Our target was a cystatin domain-containing protein from Pseudomonadota.

Target sequence: MATQLAGGWTPFHDLDATDKSLFETVVGRLLGVHYTPLFVATQVVNGTNYSFLTKAVAVYPEAPTKIVKVYVYQPLKGDTHITAFEDVPPQHTTHTS

Starting nanobody sequence: QVQLVESGGGLVQTGGSLRLSCAASGRTSSIKVMGWFRQAPGKEREFVSSIIWSLGATFYANSVKGRFTISRDNAKNTVYLQMNSLKAEDTAVYYCAARNTMRVFDEYNQEADYWGQGTQVTVSS

Here is the predicted structure of the unmutated complex.
Amino acid sequence: MATQLAGGWTPFHDLDATDKSLFETVVGRLLGVHYTPLFVATQVVNGTNYSFLTKAVAVYPEAPTKIVKVYVYQPLKGDTHITAFEDVPPQHTTHTS
Amino acid sequence: QVQLVESGGGLVQTGGSLRLSCAASGRTSSIKVMGWFRQAPGKEREFVSSIIWSLGATFYANSVKGRFTISRDNAKNTVYLQMNSLKAEDTAVYYCAARNTMRVFDEYNQEADYWGQGTQVTVSS
Repeated sequence: MATQLAGGWTPFHDLDATDKSLFETVVGRLLGVHYTPLFVATQVVNGTNYSFLTKAVAVYPEAPTKIVKVYVYQPLKGDTHITAFEDVPPQHTTHTS
Repeated sequence: QVQLVESGGGLVQTGGSLRLSCAASGRTSSIKVMGWFRQAPGKEREFVSSIIWSLGATFYANSVKGRFTISRDNAKNTVYLQMNSLKAEDTAVYYCAARNTMRVFDEYNQEADYWGQGTQVTVSS
């Protein structure tokens, strides 16, 4: 059963143990905000790109909850690292052109 | 467009502290990431610290982690770099940088849409 096209993103799905470990190592070390991964998508490149749909809560009282995508790149050689964040719009889609 | 103006540089003794400021003006609503880079004489410019504006997530070069703290003041469109336990190797021109996307500044991604003119920091023994 093929679920991933070369160069394409998978649908968002549940994190497996490897995804959870990668997230903890790379994103869990960030200070000031607690990030909880909700779902993940992957893209095969020269290495692997990850897009984690996450809940982000700053570590201060009454901090609001934000939903963001966290992009992580795992190269074939070298360190896995965060490449970007992306806001998830709360109630507007991008399809209105 | 966006203009970035650094301030707060100067001469400080080893072990001392200094606080840099970078005020953004112009179309500041487009700014998603701000950060600090530095360039010592005869060396390439290197990443120091950055912050994702909307999230407050912070990133630090290993050489400054635990000694430097980046912070922001949303009302003033200003980022700060608190530099503690300064060492001679921290001597450099410090540049403020900004990016219109939420791509992070770090040792892997150092391209910016806007740069300041820099402020000199000199650490003497």

Every structure and every change in binding I describe was predicted by computation, and none was measured.

## Design 1: Leu55 and Asn109

We began with two binder mutations, Leu55 to Tyr in CDR2 and Asn109 to Val in CDR3. Predicted affinity was far lower than for the starting nanobody, our baseline until something improved on it. Leu55 had rested against target Val68 and Phe85, while Asn109 only grazed target Ile82 and Thr83. The variant could not be placed reliably. Tyrosine may have been too bulky for that hydrophobic spot, but the two effects were not separated.

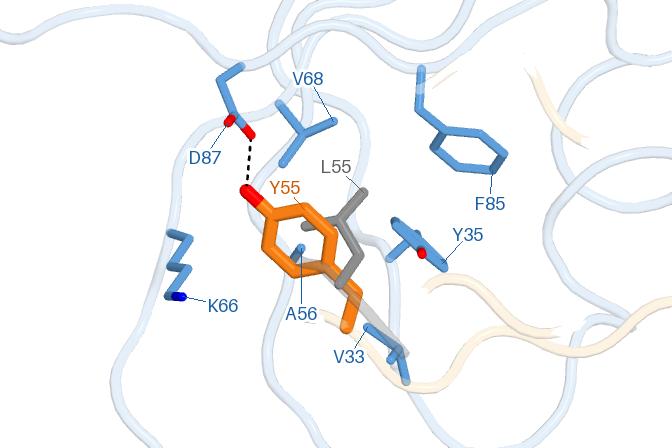
Binder Leu55 to Tyr, with the old side chain gray, the new one orange, and target residues including Val68 and Phe85 blue. Only one of the repeated predictions is pictured each time, with dashes for its possible hydrogen bonds; the description keeps to bonds found in a majority of the models.

## Design 2: Arg99

Next came Arg99 to Leu in the binder's CDR3, which was predicted to impair binding. Arg99 had made no lasting contact with the target, and the variant's pose was uncertain, so the contacts offered no explanation. Perhaps the arginine helped shape the loop.

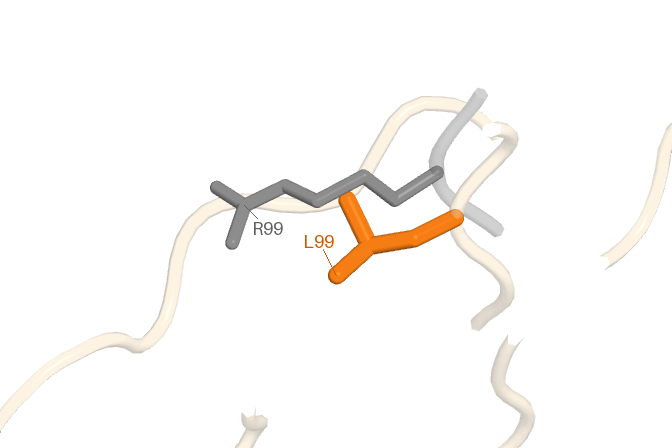
Binder Arg99 to Leu, with no target residue near enough to draw.

## Design 3: Met102

Binder Met102 to Lys, also in CDR3, was disfavored by the calculation. Methionine had lain against target Phe85, and their backbones shared a hydrogen bond. With lysine, no dependable complex emerged. Since lysine can offer the same backbone bond, the likelier problem was a charge beside an aromatic ring.

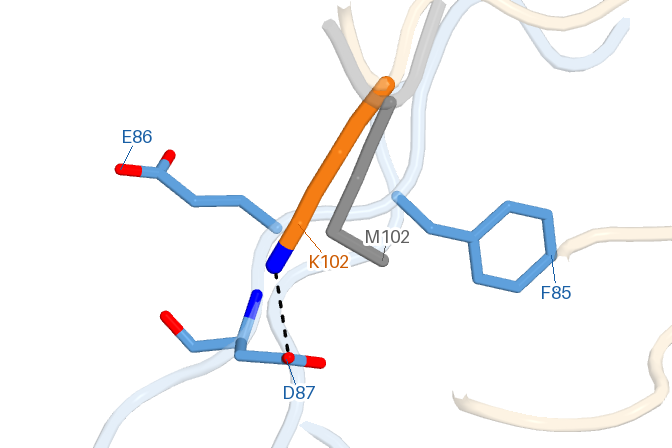
Binder Met102 to Lys beside target Phe85, Glu86 and Asp87.

## Design 4: Met102 and Arg103

What about Met102 to Arg together with Arg103 to His? Predicted affinity was lower. Binder Met102 had engaged target Phe85, whereas Arg103 only brushed target Thr83 and Ala84, and the new contacts were unresolved. Both designs with a positive charge at 102 had now lost ground, although the histidine may have contributed here.

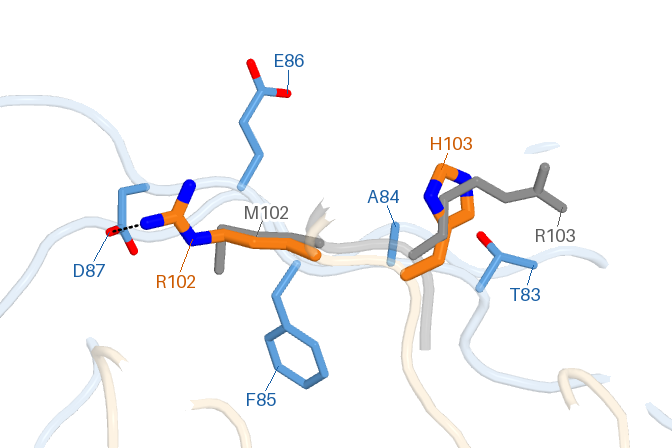
Binder Met102 to Arg and Arg103 to His along target Thr83 through Asp87.

## Design 5: Phe59 and Val104

Phe59 to Gly in CDR2, paired with Val104 to Leu in CDR3, was predicted to impair binding severely. Binder Phe59 had covered target Leu30, Ile82 and Phe85. Binder Val104 had sat against target Ile82, Thr83 and Phe85, with a backbone hydrogen bond to Thr83. The variant had no trustworthy pose. Glycine probably left hydrophobic surface uncovered, and leucine may have crowded the target strand.

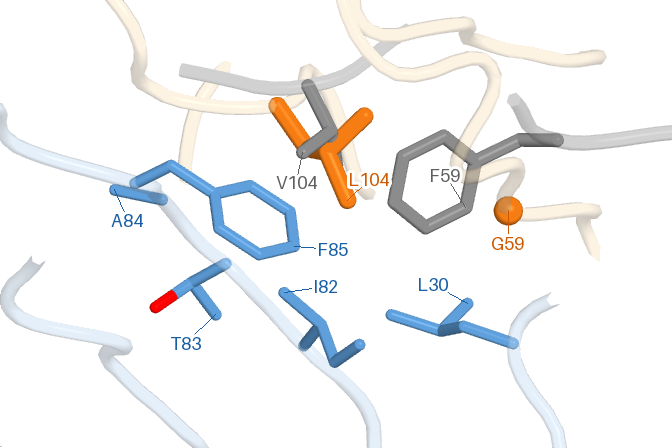
Binder Phe59 to Gly and Val104 to Leu near target Leu30, Ile82, Thr83 and Phe85.

## Design 6: Arg103

Binder Arg103 to Lys left predicted affinity about the same, so the baseline stayed. Lysine skimmed target Thr83 and Ala84 just as arginine had, which fit a swap that kept the charge at a lightly engaged position.

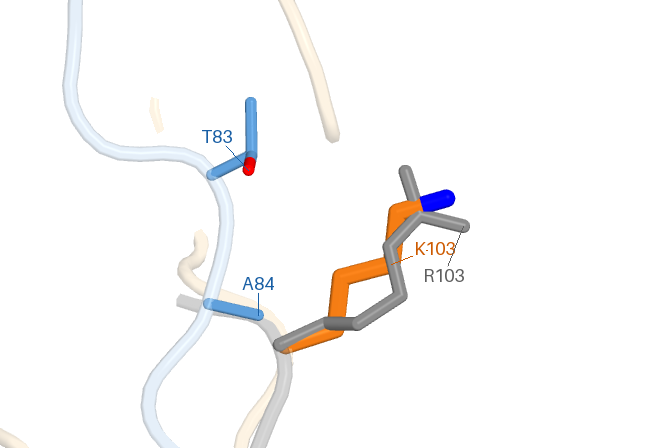
Binder Arg103 to Lys beside target Thr83 and Ala84.

## Design 7: Ser29 and Ala57

Then came Ser29 to Phe in CDR1 and Ala57 to Asp in CDR2. The pair was predicted to improve binding greatly, and both entered the baseline. Binder position 29 had no stable target contact before or after. Ala57 had scarcely reached target Tyr35 and Phe85, but aspartate pressed against both, met target Val33, and formed a hydrogen bond with Tyr35. A carboxylate is a good partner for a tyrosine hydroxyl, so this offered a plausible explanation, though a contribution from Phe29 could not be excluded.

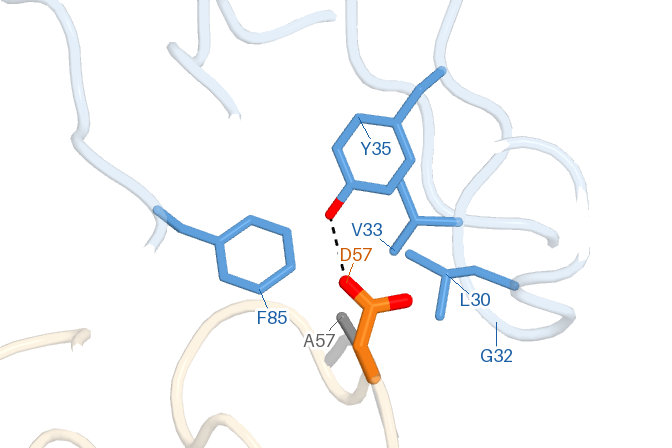
Binder Ala57 to Asp among target residues including Val33, Tyr35 and Phe85.

## Design 8: Val33 and Arg103

Here the binder's own Val33 to Thr, in CDR1, accompanied Arg103 to Lys. Predicted affinity was higher, and both were carried forward. Neither side chain at binder position 33 held a target contact, and Lys103 leaned on target Ala84 as Arg103 did in the baseline. The contacts did not account for the gain. Lysine's earlier neutrality hinted at an indirect effect of threonine, but that comparison used a different baseline.

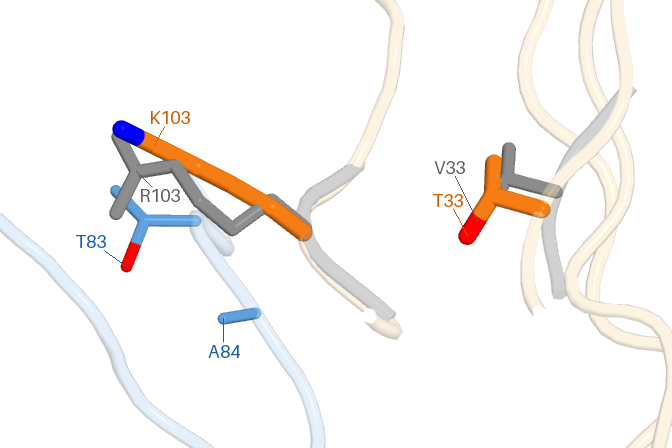
Binder Val33 to Thr and Arg103 to Lys, with target Thr83 and Ala84.

## Design 9: Asp57

Binder Asp57 to Leu, on its own, was strongly disfavored by the calculation. Aspartate had touched target Val33, Tyr35 and Phe85 and hydrogen-bonded to Tyr35, while the leucine variant found no convincing placement. Leucine has a similar branched shape without the polar atoms, which suggested that filling this space was not enough.

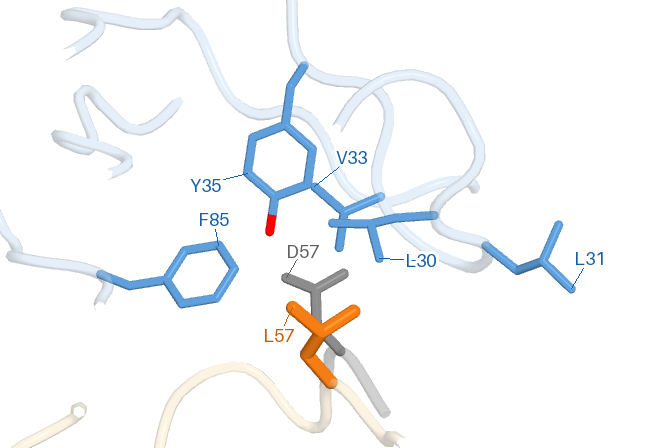
Binder Asp57 to Leu near target Val33, Tyr35 and Phe85.

## Design 10: Val104 and Asp106

With Val104 to Pro and Asp106 to Arg in CDR3, predicted affinity was much lower. Binder Val104 had supplied both packing and a backbone hydrogen bond to target Thr83, while Asp106 only grazed target His81 and Ile82. The new pose was unreliable. Remember that proline lacks a backbone NH and fits poorly into paired strands. That may have mattered, as may the charge reversal.

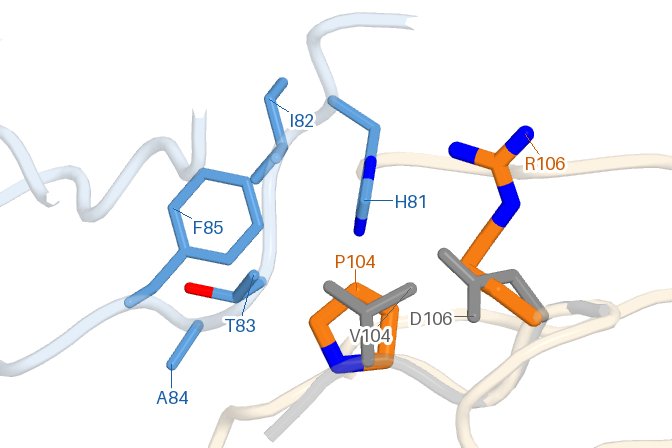
Binder Val104 to Pro and Asp106 to Arg, laid onto the baseline pose beside target His81 through Phe85.

## Design 11: Leu55 and Tyr108

Leu55 to Phe in CDR2 and Tyr108 to His in CDR3 were together predicted to impair binding sharply. The binder's leucine had fitted against target Val68 and Phe85, and its tyrosine against target His81. Neither replacement could be located with confidence. A ring at 55 may have been too large, or the smaller ring at 108 a poorer partner.

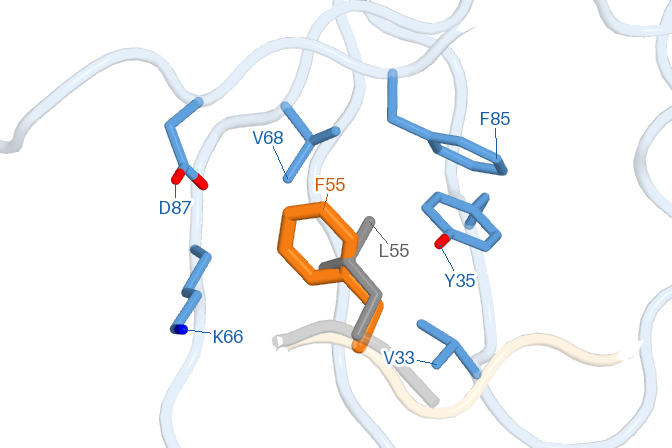
Binder Leu55 to Phe near target Lys66, Val68 and Phe85.

## Design 12: Leu55 and Tyr108 again

Leu55 to Phe returned, this time with Tyr108 to Pro, and the calculation heavily disfavored the pair. The same contacts with target Val68, Phe85 and His81 were at stake, and again no clear pose emerged. Every design with an aromatic residue at binder position 55 had fared badly, but each carried a second mutation, so crowding remained an inference.

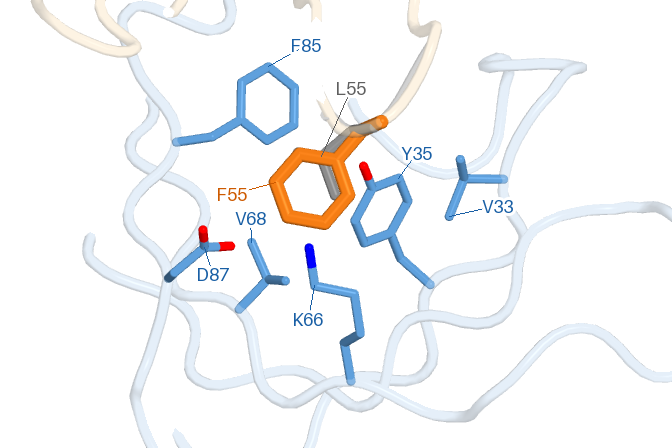
Binder Leu55 to Phe, overlaid on the baseline pose near target Val68 and Phe85.

## Design 13: Asp57 and Tyr108

Now consider Asp57 to Asn with Tyr108 to Phe, for which predicted affinity was lower. Binder Phe108 still lay against target His81. Binder Asn57 kept the hydrogen bond to target Tyr35 and added one to the backbone of target Leu31, but traded packing against target Val33 and Phe85 for Leu30. So an extra hydrogen bond did not guarantee a gain. The shifted packing, the lost charge or the missing hydroxyl at 108 could each have been responsible.

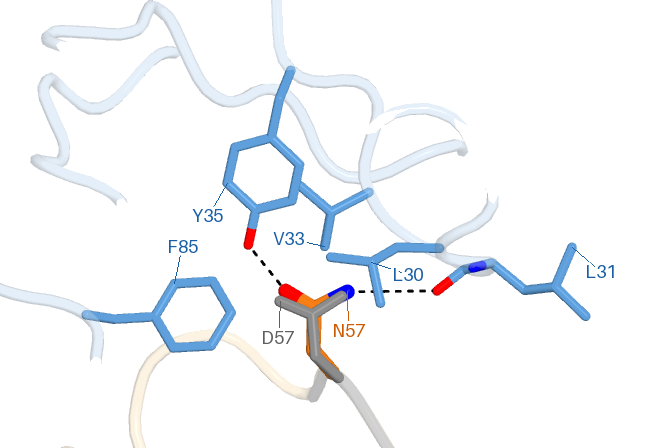
Binder Asp57 to Asn with target Leu30, Leu31, Val33, Tyr35 and Phe85.

## Design 14: Phe59 and Val104

Combining Phe59 to Ile with Val104 to Phe gave far lower predicted affinity. In the baseline, binder Phe59 met target Leu30 and Phe85, and Val104 nestled against target Ile82, Thr83 and Phe85. The variant's arrangement was uncertain. Both replacements were hydrophobic, so shape presumably mattered at one or both sites.

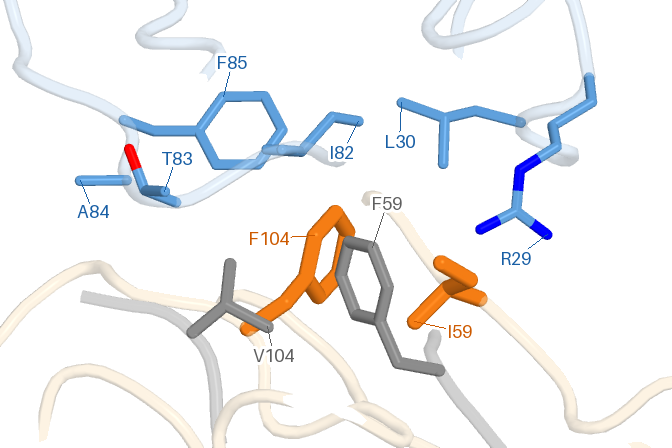
Binder Phe59 to Ile and Val104 to Phe near target Leu30, Ile82, Thr83 and Phe85.

## Design 15: Asp57

Binder Asp57 to Phe was predicted to impair binding greatly, and it yielded no credible pose. Phenylalanine's side chain could not replace the hydrogen bond to target Tyr35, and it added bulk. Together with the leucine result, this pointed toward a compact polar residue here.

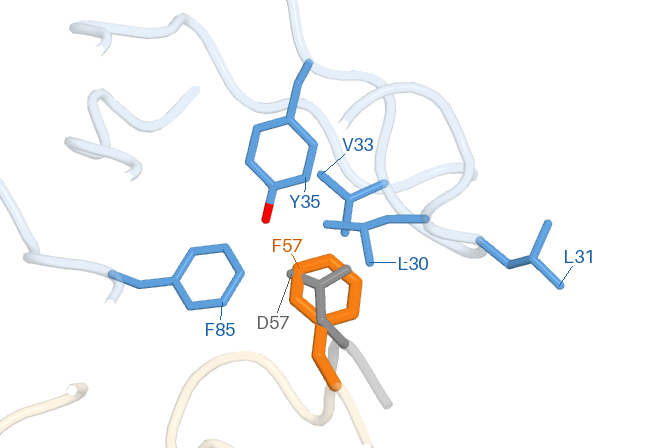
Binder Asp57 to Phe beside target Val33, Tyr35 and Phe85.

## Design 16: Met102 and Tyr108

Met102 to Pro and Tyr108 to Asp came next, and the calculation strongly disfavored them. Binder Met102 had stretched along target Phe85, Glu86 and Asp87, bonded to the Phe85 backbone, while Tyr108 met target His81. The new contacts could not be trusted. Proline may have disrupted the backbone pairing, and aspartate offered no ring for packing.

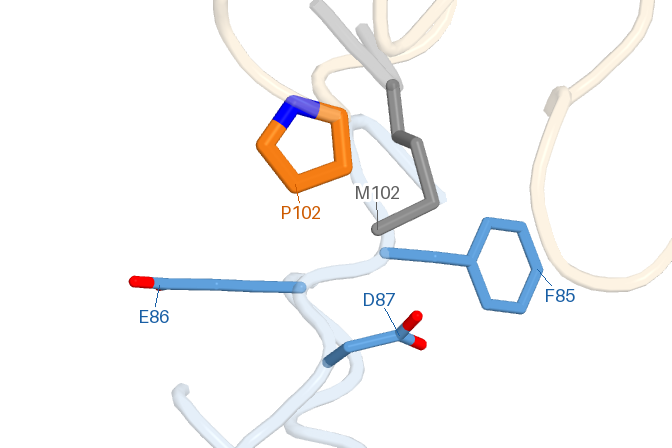
Binder Met102 to Pro beside target Phe85, Glu86 and Asp87.

## Design 17: Ser54

Ser54 to Asp in the binder's CDR2 made essentially no difference to predicted binding and was not kept. Serine had lightly touched target Lys66 and Asp87. Aspartate put a negative charge near that of Asp87, yet any repulsion seemed tolerable, perhaps offset by the nearby lysine.

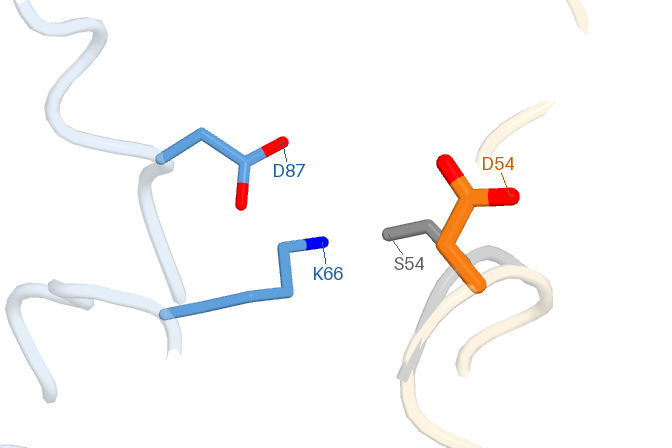
Binder Ser54 to Asp with target Lys66 and Asp87.

## Design 18: Phe105

Phe105 to Leu in the binder's CDR3 was favored by the calculation and joined the baseline. Neither side chain consistently touched the target, so the contacts left this unexplained. One possibility was that leucine helped the loop settle around the neighboring Val104.

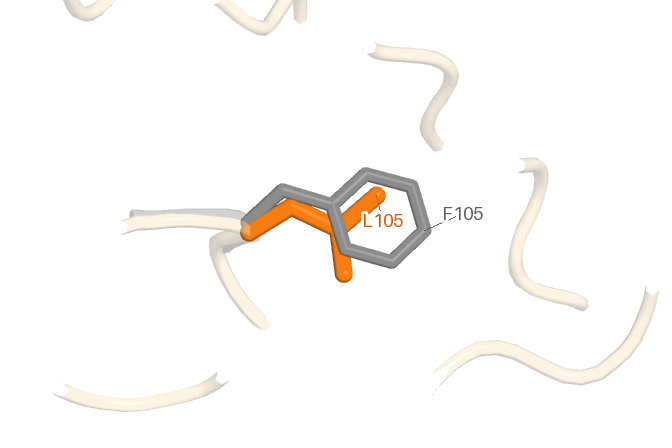
Binder Phe105 to Leu, with no target residue close enough to show.

## The resulting binder

Design 18 was the best overall, with predicted affinity far higher than at the start and a confidently modelled interface. It carried Ser29 to Phe, Val33 to Thr, Ala57 to Asp, Arg103 to Lys and Phe105 to Leu.

Final sequence: QVQLVESGGGLVQTGGSLRLSCAASGRTFSIKTMGWFRQAPGKEREFVSSIIWSLGDTFYANSVKGRFTISRDNAKNTVYLQMNSLKAEDTAVYYCAARNTMKVLDEYNQEADYWGQGTQVTVSS

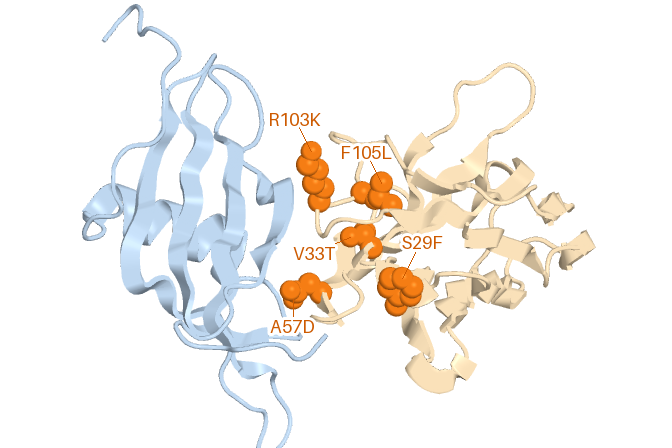
The whole final complex, with the target pale blue, the binder pale orange, and side chains that differ from the start as orange spheres.

So what did this target want? The predictions favored a hydrophobic cluster around target Phe85, built from binder Ile52, Leu55, Phe59, Met102 and Val104. Met102 and Val104 also paired their backbones with the target strand at Phe85 and Thr83. Alongside them, binder Lys103 rested on target Ala84, and the aromatic Tyr108 on target His81. At binder position 57, the preference was for aspartate, compact and able to hydrogen-bond to target Tyr35.

The predictions argued most directly against large hydrophobic residues at binder position 57, lysine at 102 and leucine at 99. Paired mutations cautioned, less conclusively, against aromatics at 55, proline at 102 or 104, extra bulk at 104, and replacing Phe59 or Tyr108. They favored keeping that closely fitted core and its polar partner for Tyr35, with binder Arg99 and Leu105 in CDR3, even though neither made steady contact with the target.